The target is a nuclear transport factor 2 family protein from Paenibacillus.

Target sequence, possibly one domain of the protein: MAQNDIEAGLPQTIRDFFRASNAHRTEDLLACFADNGEVLDDGGRYEGRDMIRAWSGQNYIGARVHAEPIGMEPREGEWAVQVDITGDYPGGPYRFWFCFTLDQGRISKLEIMEVSA
Starting binder, a nanobody, numbered sequentially along the chain: QVQLVESGGGLVQAGGSLKVSCAASGRTFPLYSVAWFRQAPGKEREFVSGINIRGDTKYADSVKGRFTISRDNTKNTVSLQMDSLKPEDTAVYYCAAVRLGVFISELPEGYHYWGQGTQVTVSS

Predicted complex (target, then binder):
């Protein structure tokens, strides 16, 4: 399945999220989230844009990730996107689920989970 | 997510050397920054050394020049080589991990996963 086909099936906000991720532009990334949005990642919970900014710098854009959507499963009000991640570290790609919940066209929740073997 | 198990602790005479190892489970271990902390009886858990996902290292002043942290992503391990050991190095040594963690934190709160610890005892 071609990458362009996967992205074409995603809401604009989620496409903007991946574009901001791969451009390493944290303020553009934050603009994709609702004011009260949150990220759940590897046992951490980051509520609100200031906490999401800190998460991005320590755990995401700060590692200069490249996030490539490779599959997705739309559901009512949610999008579960399989993503291959590489970055400024050895190894990869590493595969995760990025599970987005949208509220009024903005991300109200992003949960990042390892793809089970 | 990762599970951590320390090994290599033991009794050693002052001036001796010992290597402790942290074995990690999980396919995403190379994405984890790992640190060693230690806790002596009656004291708070303190930072010893850390290594991030790029291989950058950090050491507490008390161990610089004597301890060396390293990682081997093919074996999913982080090791702490401890040379010129002193009685004040006696403690339980814990490895701890956080995914990515670009800046190496010296605070226990910076880490989400912890091993059970391995005892290092340095006799005079």
């Amino acid at each position: 399945m071609a990458q362009n086909d996967i992205e074409a099936g995603l809401p604009q906000t989620i496409r903007d999220f991946f574009r901001a991720s791969n451009a390493h532009r944290t303020e553009d990334l934050l603009a994709c989230f609702a004011d009260n949005g949150e990220v759940l990642d590897d046992g951490g919970r980051y509520e609100g844009r200031d906490m999401i900014r800190a998460w991005s710098g320590q755990n995401y854009i700060g590692a200069r990730v490249h996030a490539e959507p490779i599959g997705m499963e739309p559901r009512e009000g949610e999008w579960a996107v399989q993503v291959d991640i590489t970055g400024d570290y050895p190894g990869g790609p590493y595969r995760f689920w990025f599970c987005f919940t949208l509220d009024q066209g903005r991300i109200s929740k992003l949960e990042i989970m390892e793809v089970s073997a | 997510q990762v599970q951590l198990v320390e090994s290599g602790g033991g009794l050693v005479q002052a001036g001796g050397s010992l290597k402790v190892s942290c074995a990690a489970s999980g396919r995403t271990f190379p994405l984890y920054s790992v640190a060693w902390f230690r806790q002596a009886p009656g004291k708070e858990r303190e930072f010893v050394s850390g290594i991030n996902i790029r291989g950058d290292t950090k050491y507490a002043d008390s161990v610089k020049g004597r301890f060396t942290i390293s990682r081997d992503n093919t074996k999913n391990t982080v090791s702490l080589q401890m040379d010129s050991l002193k009685p004040e190095d006696t403690a339980v040594y814990y490895c701890a991990a956080v995914r990515l963690g670009v800046f190496i934190s010296e605070l226990p709160e910076g880490y989400h996963y912890w091993g059970q610890g391995t005892q290092v005892t340095v006799s005079s």

Every structure and outcome described here was computed by a structure prediction model, and none has been checked by experiment.

The first mutant carried asparagine in place of Thr28 in CDR1 and lysine in place of Arg99 in CDR3. In the starting design, the first incumbent, Thr28 hydrogen-bonded to the target's Glu114, while Arg99 formed salt bridges with target residues Asp41, Asp42 and Glu114 and lay against Phe96. The mutant performed about equally in silico, and the incumbent stayed. Asn28 shifted to the target's Tyr94, and Lys99 kept only the salt bridge with Asp41. Retaining the positive charge probably limited the damage.

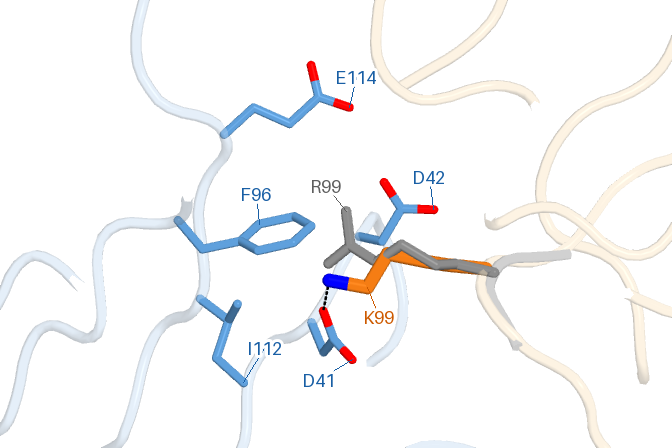
Lysine in place of Arg99 (old side chain gray, new one orange), with target residues Asp41, Asp42, Phe96, Ile112 and Glu114 in blue. The close-ups each come from a single predicted structure, whose polar contacts are dashed; the text goes by what most predictions agree on, which may be fewer bonds.

The second mutant combined glycine in place of Pro30, methionine in place of Val34 and phenylalanine in place of Gly101. Pro30, in CDR1, rested on the target's Tyr94; Val34 had no steady contact. Gly101, in CDR3, made backbone hydrogen bonds to the target's Gln58 and Asn59. The mutant was far inferior by the score, so the incumbent stayed. Phe101 lay against Gln58 but lost both backbone bonds, and neighboring Val102 and Phe103 loosened there too. A bulky side chain at 101 probably disturbed this stretch.

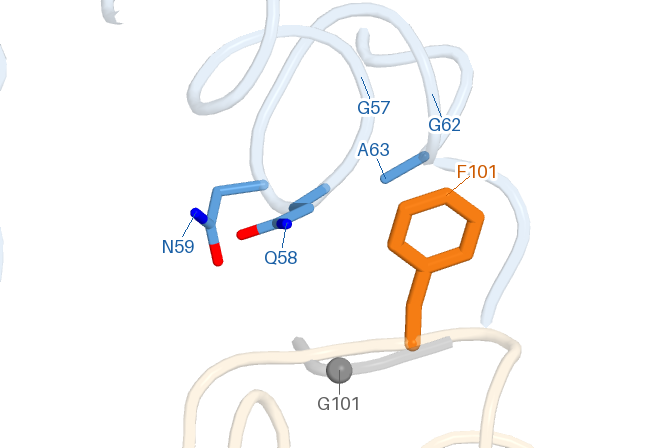
Phenylalanine in place of Gly101, with the old binder laid onto the new pose and target residues Gly57, Gln58, Asn59, Gly62 and Ala63.

Next came leucine in place of Ser33 in CDR1, with serine in place of Gly101 and threonine in place of Ser105 in CDR3. Neither Ser33 nor Ser105 had a steady target contact; Gly101 held its backbone bonds to Gln58 and Asn59. Predicted binding was weaker, and the incumbent was kept. Ser101 had only a faint contact with Gln58, and both backbone bonds were gone. Even a small side chain at 101 may have been unwelcome, though the three substitutions were not separated.

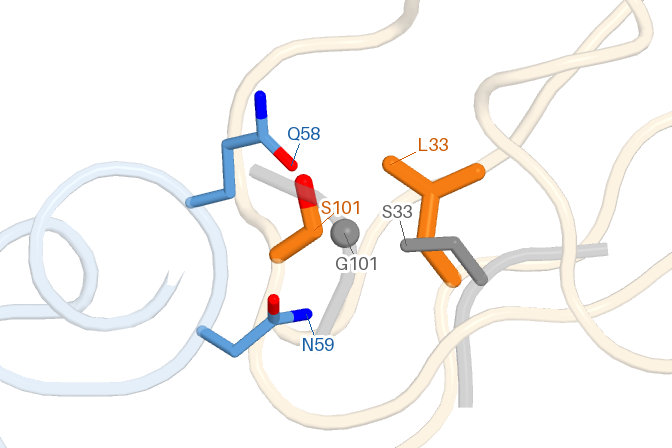
Serine in place of Gly101 and leucine in place of Ser33, with target residues Gln58 and Asn59.

Another mutant had tyrosine in place of Pro30, aspartate in place of Ile53 and glutamine in place of Arg99. Pro30 touched the target's Tyr94, Ile53 in CDR2 sat against its Tyr89, and Arg99 bridged its three acids. This mutant was expected to be a much weaker binder, and the incumbent stayed. The model gave no reliable placement, so the new contacts cannot be read. Removing the positive charge opposite the acids is a likely contributor.

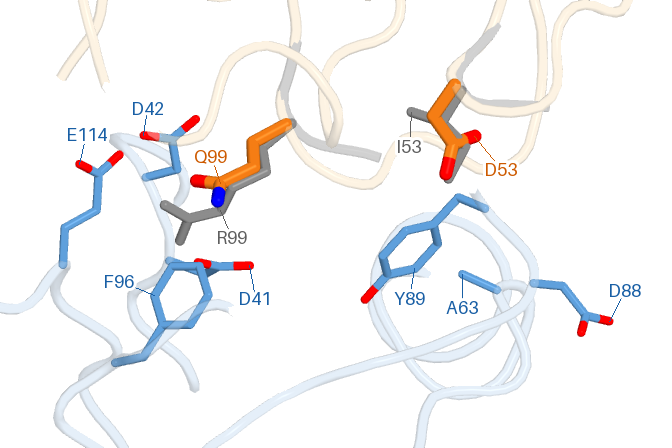
Glutamine in place of Arg99 and aspartate in place of Ile53, with the mutant laid onto the earlier design's pose and target residues Asp41, Asp42, Ala63, Asp88, Tyr89, Phe96 and Glu114.

The following mutant paired lysine in place of Arg54 and lysine in place of Arg99 with methionine in place of Tyr113. Arg54, in CDR2, formed a salt bridge with the target's Asp88; Arg99 held the acidic cluster; Tyr113, in CDR3, both hydrogen-bonded to and lay against Asp42. The score barely separated mutant from incumbent, which stayed. Lys54 almost lost Asp88, and Met113 kept contact with Asp42 without the hydrogen bond. Lys99 still bridged Asp41 and Asp42, so its retained charge may have helped offset the losses.

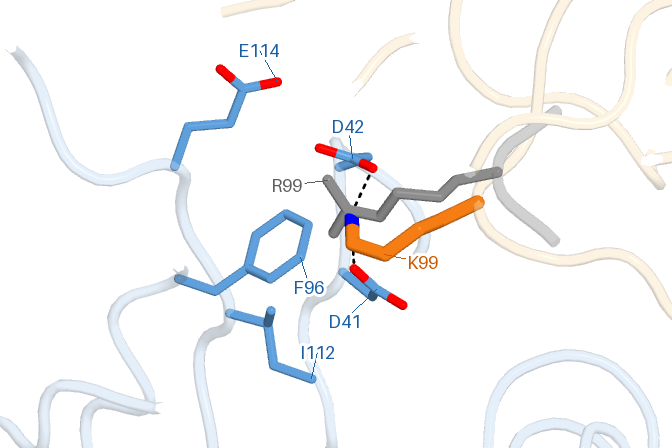
Lysine in place of Arg99, with target residues Asp41, Asp42, Phe96, Ile112 and Glu114.

Lysine then stood in place of Tyr32 in CDR1, and alanine in place of Leu100 in CDR3. Tyr32 hydrogen-bonded to the target's Asp42 and rested on it, while Leu100 nestled among its Asn59, Ala63 and Tyr89. The mutant underperformed the incumbent by a wide margin in silico and was dropped. Its predicted pose was too uncertain to assign contacts. Alanine offers much less nonpolar surface than leucine, which may explain part of the loss.

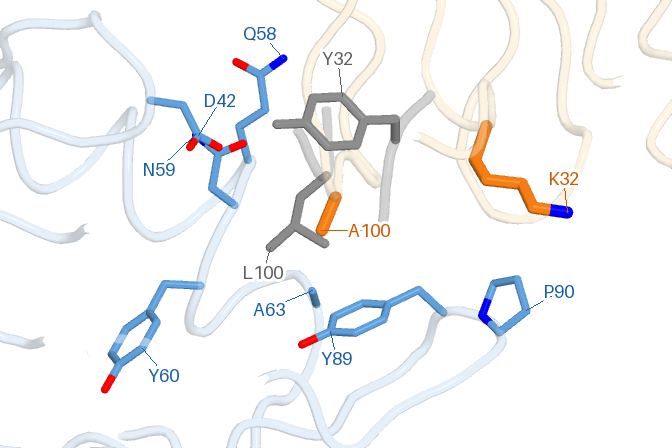
Alanine in place of Leu100 and lysine in place of Tyr32, with target residues Asp42, Gln58, Asn59, Tyr60, Ala63, Tyr89 and Pro90.

The next substitutions were glutamine in place of Arg54, isoleucine in place of Leu100 and asparagine in place of Tyr113. Arg54 met the target's Asp88 through its charge and a hydrogen bond to the backbone, Leu100 filled the space by Asn59, Ala63 and Tyr89, and Tyr113 engaged Asp42. This mutant was a better predicted binder, and all three substitutions carried forward in a new incumbent. Gln54 kept the hydrogen bond to Asp88's backbone, Ile100 still met Asn59 and Tyr89, and Asn113 still hydrogen-bonded to Asp42. His112 gained a hydrogen bond to the target's Tyr46, but Gln1 lost its backbone bonds to Asp42 and Glu114. This mixed balance does not show which substitution helped.

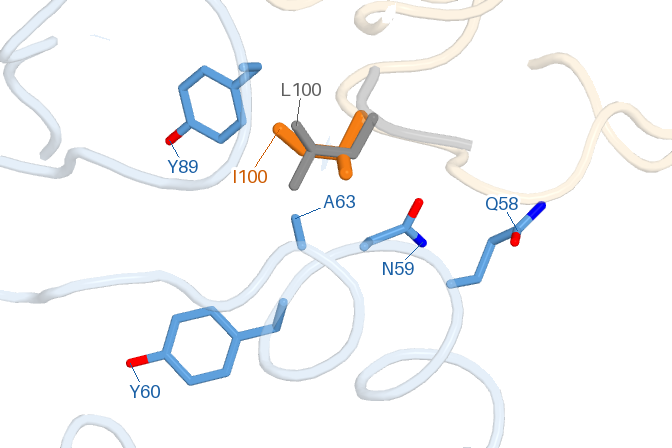
Isoleucine in place of Leu100, with target residues Gln58, Asn59, Tyr60, Ala63 and Tyr89.

Against that incumbent, a mutant took lysine in place of Gly101 and glutamate in place of Phe103. Gly101 supplied backbone hydrogen bonds to the target's Gln58 and Asn59; Phe103 lay on Gln58 and also bonded to it through its backbone. The mutant was inferior by the score, leaving the incumbent unchanged. Lys101 touched Gln58 but made neither backbone bond, and Glu103 had no steady contact. Losing that backbone pairing probably cost more than the long lysine side chain returned.

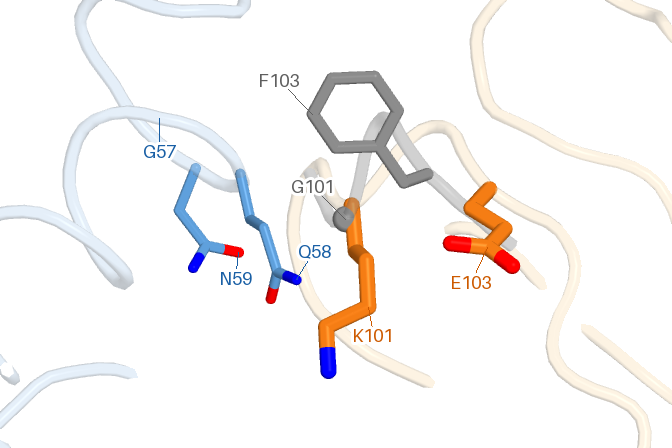
Lysine in place of Gly101 and glutamate in place of Phe103, with target residues Gly57, Gln58 and Asn59.

Two further CDR3 substitutions put leucine in place of Val98 and proline in place of Val102. Val98 had only a slight contact with the target's Asp42, whereas Val102 shared backbone hydrogen bonds with Gln58 and lay against Gln58 and Ala63. The mutant was a poorer predicted binder, and the incumbent stayed. Pro102 still met Gln58 but lost the backbone bonding and Ala63, while Gly101 lost its own bond with Gln58. Proline's backbone has less hydrogen-bonding capacity, a plausible reason for the decline.

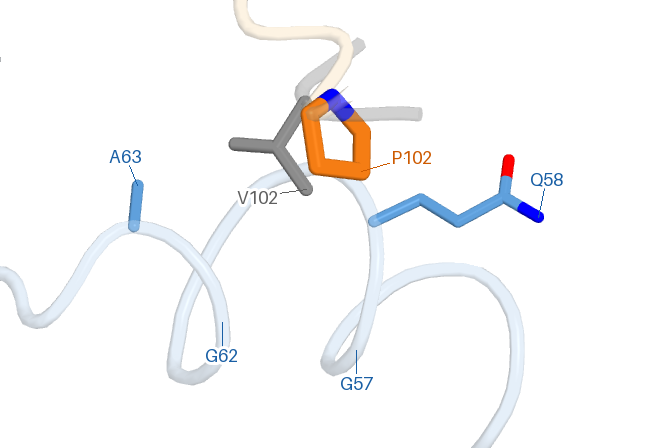
Proline in place of Val102, with target residues Gly57, Gln58, Gly62 and Ala63.

A triple mutant had leucine in place of Pro30, asparagine in place of Gly101 and glutamate in place of Val102. Pro30 made slight contact with the target's Tyr94, and Gly101 and Val102 formed the backbone pairing with Gln58, with Val102 also against Ala63. Its predicted binding was far weaker, so the incumbent remained. Leu30 found the target's Pro90, but Asn101 had only faint contacts and Glu102 none that held. A charged side chain was probably a poor replacement for valine beside Ala63.

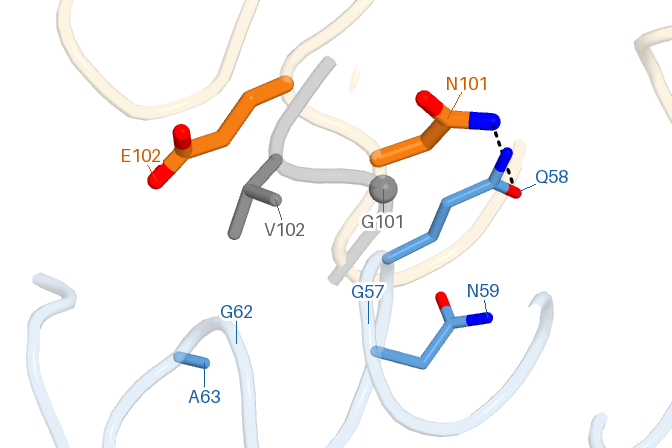
Glutamate in place of Val102 and asparagine in place of Gly101, with target residues Gly57, Gln58, Asn59, Gly62 and Ala63.

Tryptophan in place of Tyr32 was then combined with aspartate in place of Gly101 and tyrosine in place of His112. Tyr32 hydrogen-bonded to the target's Asp42 and Glu114, Gly101 held Gln58 and Asn59, and His112 touched Asp42, Gly43 and Gly44 while hydrogen-bonding to Tyr46. The incumbent outperformed this mutant in silico and was retained. Trp32 and Tyr112 kept surface contact but lost those hydrogen bonds; Asp101 kept only the backbone bond to Asn59. Lost polar contacts are a likely factor, shared among three positions.

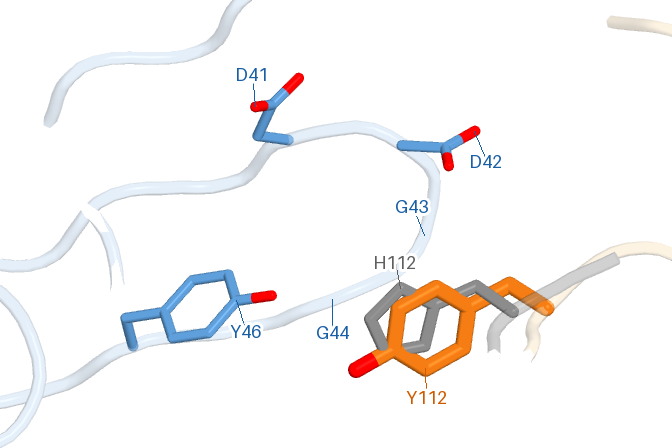
Tyrosine in place of His112, with target residues Asp41, Asp42, Gly43, Gly44 and Tyr46.

Another CDR3 pair consisted of glutamine in place of Phe103 and tyrosine in place of Asn113. Phe103 rested on the target's Gln58 and bonded to it through its backbone, while Asn113 hydrogen-bonded to Asp42. The mutant was superior by the score and became the incumbent, carrying Gln103 and the restored Tyr113 alongside Gln54 and Ile100. Gln103 kept its backbone bond, Tyr113 added surface contact to its hydrogen bond with Asp42, and Gln1 regained its bonds to Asp42 and Glu114. Tyrosine's larger, aromatic side chain may have helped at 113, but the two substitutions were never separated.

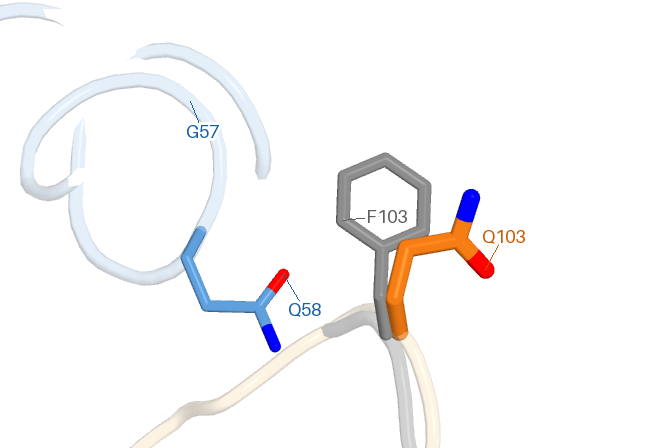
Glutamine in place of Phe103, with target residues Gly57 and Gln58.

Leucine in place of Arg99 and valine in place of Ile100 followed. Arg99 bridged the target's Asp41, Asp42 and Glu114; Ile100 sat against Asn59. This mutant was expected to be a weaker binder than the incumbent, which stayed. Leu99 still touched Asp42 but had no salt bridge, and Val100 still met Asn59. Losing the positive charge beside three acids is the likelier cause.

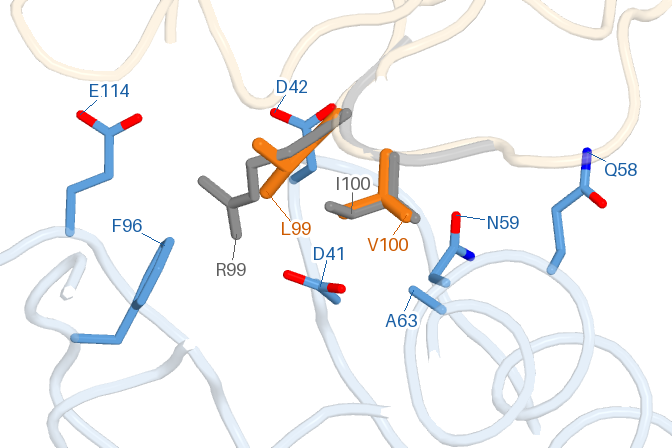
Leucine in place of Arg99 and valine in place of Ile100, with target residues Asp41, Asp42, Gln58, Asn59, Ala63, Phe96 and Glu114.

The next mutant placed proline in place of Ile100 and isoleucine in place of Gln103. Ile100 lay against the target's Asn59, and Gln103 bonded to Gln58 through its backbone. By the score it fell far below the incumbent, which was kept. Pro100 still touched Asn59 and Ile103 met Gln58, but the backbone bonds of 103 and Gly101 disappeared. Proline's rigidity may have disturbed the loop.

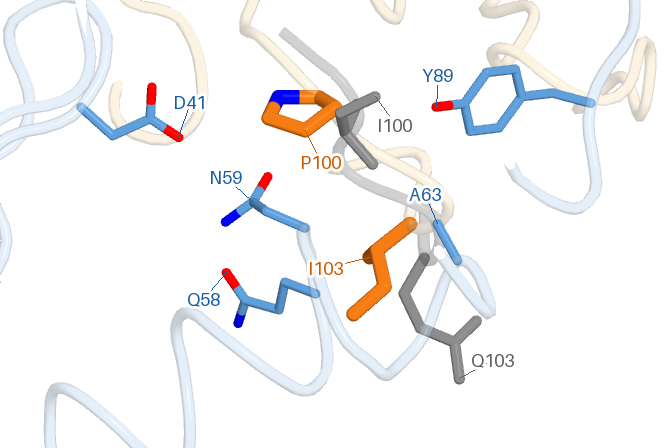
Proline in place of Ile100 and isoleucine in place of Gln103, with target residues Asp41, Gln58, Asn59, Ala63 and Tyr89.

The last mutant had arginine in place of Gln54, leucine in place of Ile100 and valine in place of Gln103. Gln54 hydrogen-bonded to the backbone of the target's Asp88, Ile100 sat against Asn59, and Gln103 held Gln58 through its backbone. Predicted binding was weaker, and the incumbent stood. Yet Arg54 reached the backbones of both Gly62 and Asp88, Leu100 added Tyr89, and Val103 kept its backbone bond while resting on Gln58. The contacts do not explain the drop.

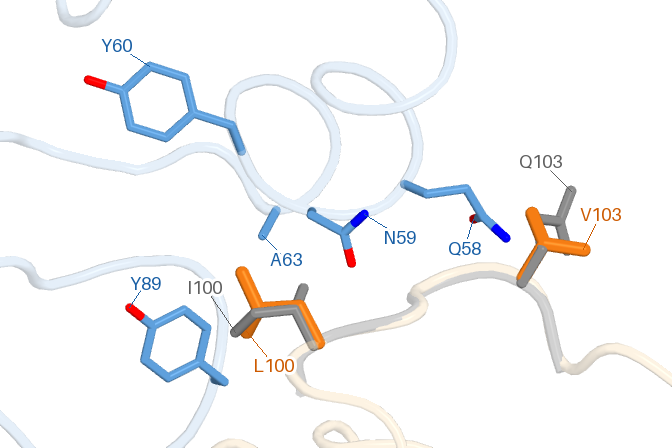
Leucine in place of Ile100 and valine in place of Gln103, with target residues Gln58, Asn59, Tyr60, Ala63 and Tyr89.

The best design overall was therefore the one with Gln54, Ile100 and Gln103, its only differences from the start, and it was predicted to bind better than the starting design.

Final binder: QVQLVESGGGLVQAGGSLKVSCAASGRTFPLYSVAWFRQAPGKEREFVSGINIQGDTKYADSVKGRFTISRDNTKNTVSLQMDSLKPEDTAVYYCAAVRIGVQISELPEGYHYWGQGTQVTVSS

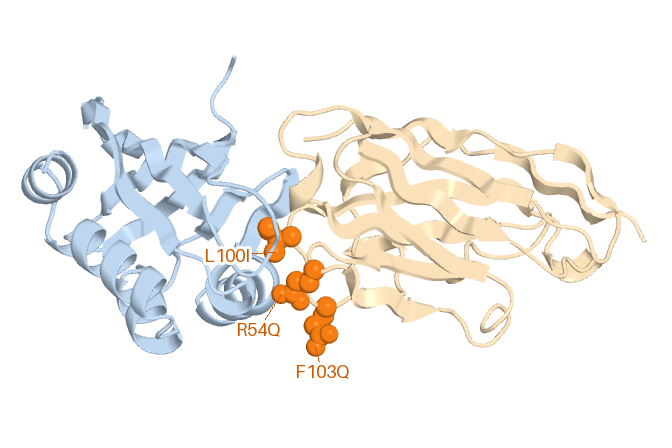
The whole final complex, with the target pale blue, the binder pale orange and the side chains that differ from the start shown as orange spheres.

For this target, the predictions favor a positive charge at binder position 99, facing Asp41, Asp42 and Glu114. Lysine was tolerated in two mixed mutants, while glutamine and leucine each appeared in weaker ones. They also favor glycine at 101: phenylalanine, serine, lysine, asparagine and aspartate all accompanied losses, and each cost at least one backbone bond to Gln58 or Asn59. Valine suits 102, where proline and glutamate coincided with poorer results.

Position 100 appears to want a mid-sized nonpolar side chain near Asn59. Isoleucine is the best supported, with alanine and proline the ones to avoid most. Tyrosine at 32 and histidine at 112 look worth keeping for their polar contacts, and Ile53 should not be exchanged for aspartate. Glutamine at 54 and 103 belongs to the best design, but its separate value at either position is unproven. Position 113 is less settled, since tyrosine, asparagine and methionine all appeared in competitive designs. Pro30 is best left alone, as all three replacements came in much weaker mutants, though always in company. Finally, extra contacts alone are a poor guide: the last mutant gained several and still scored worse.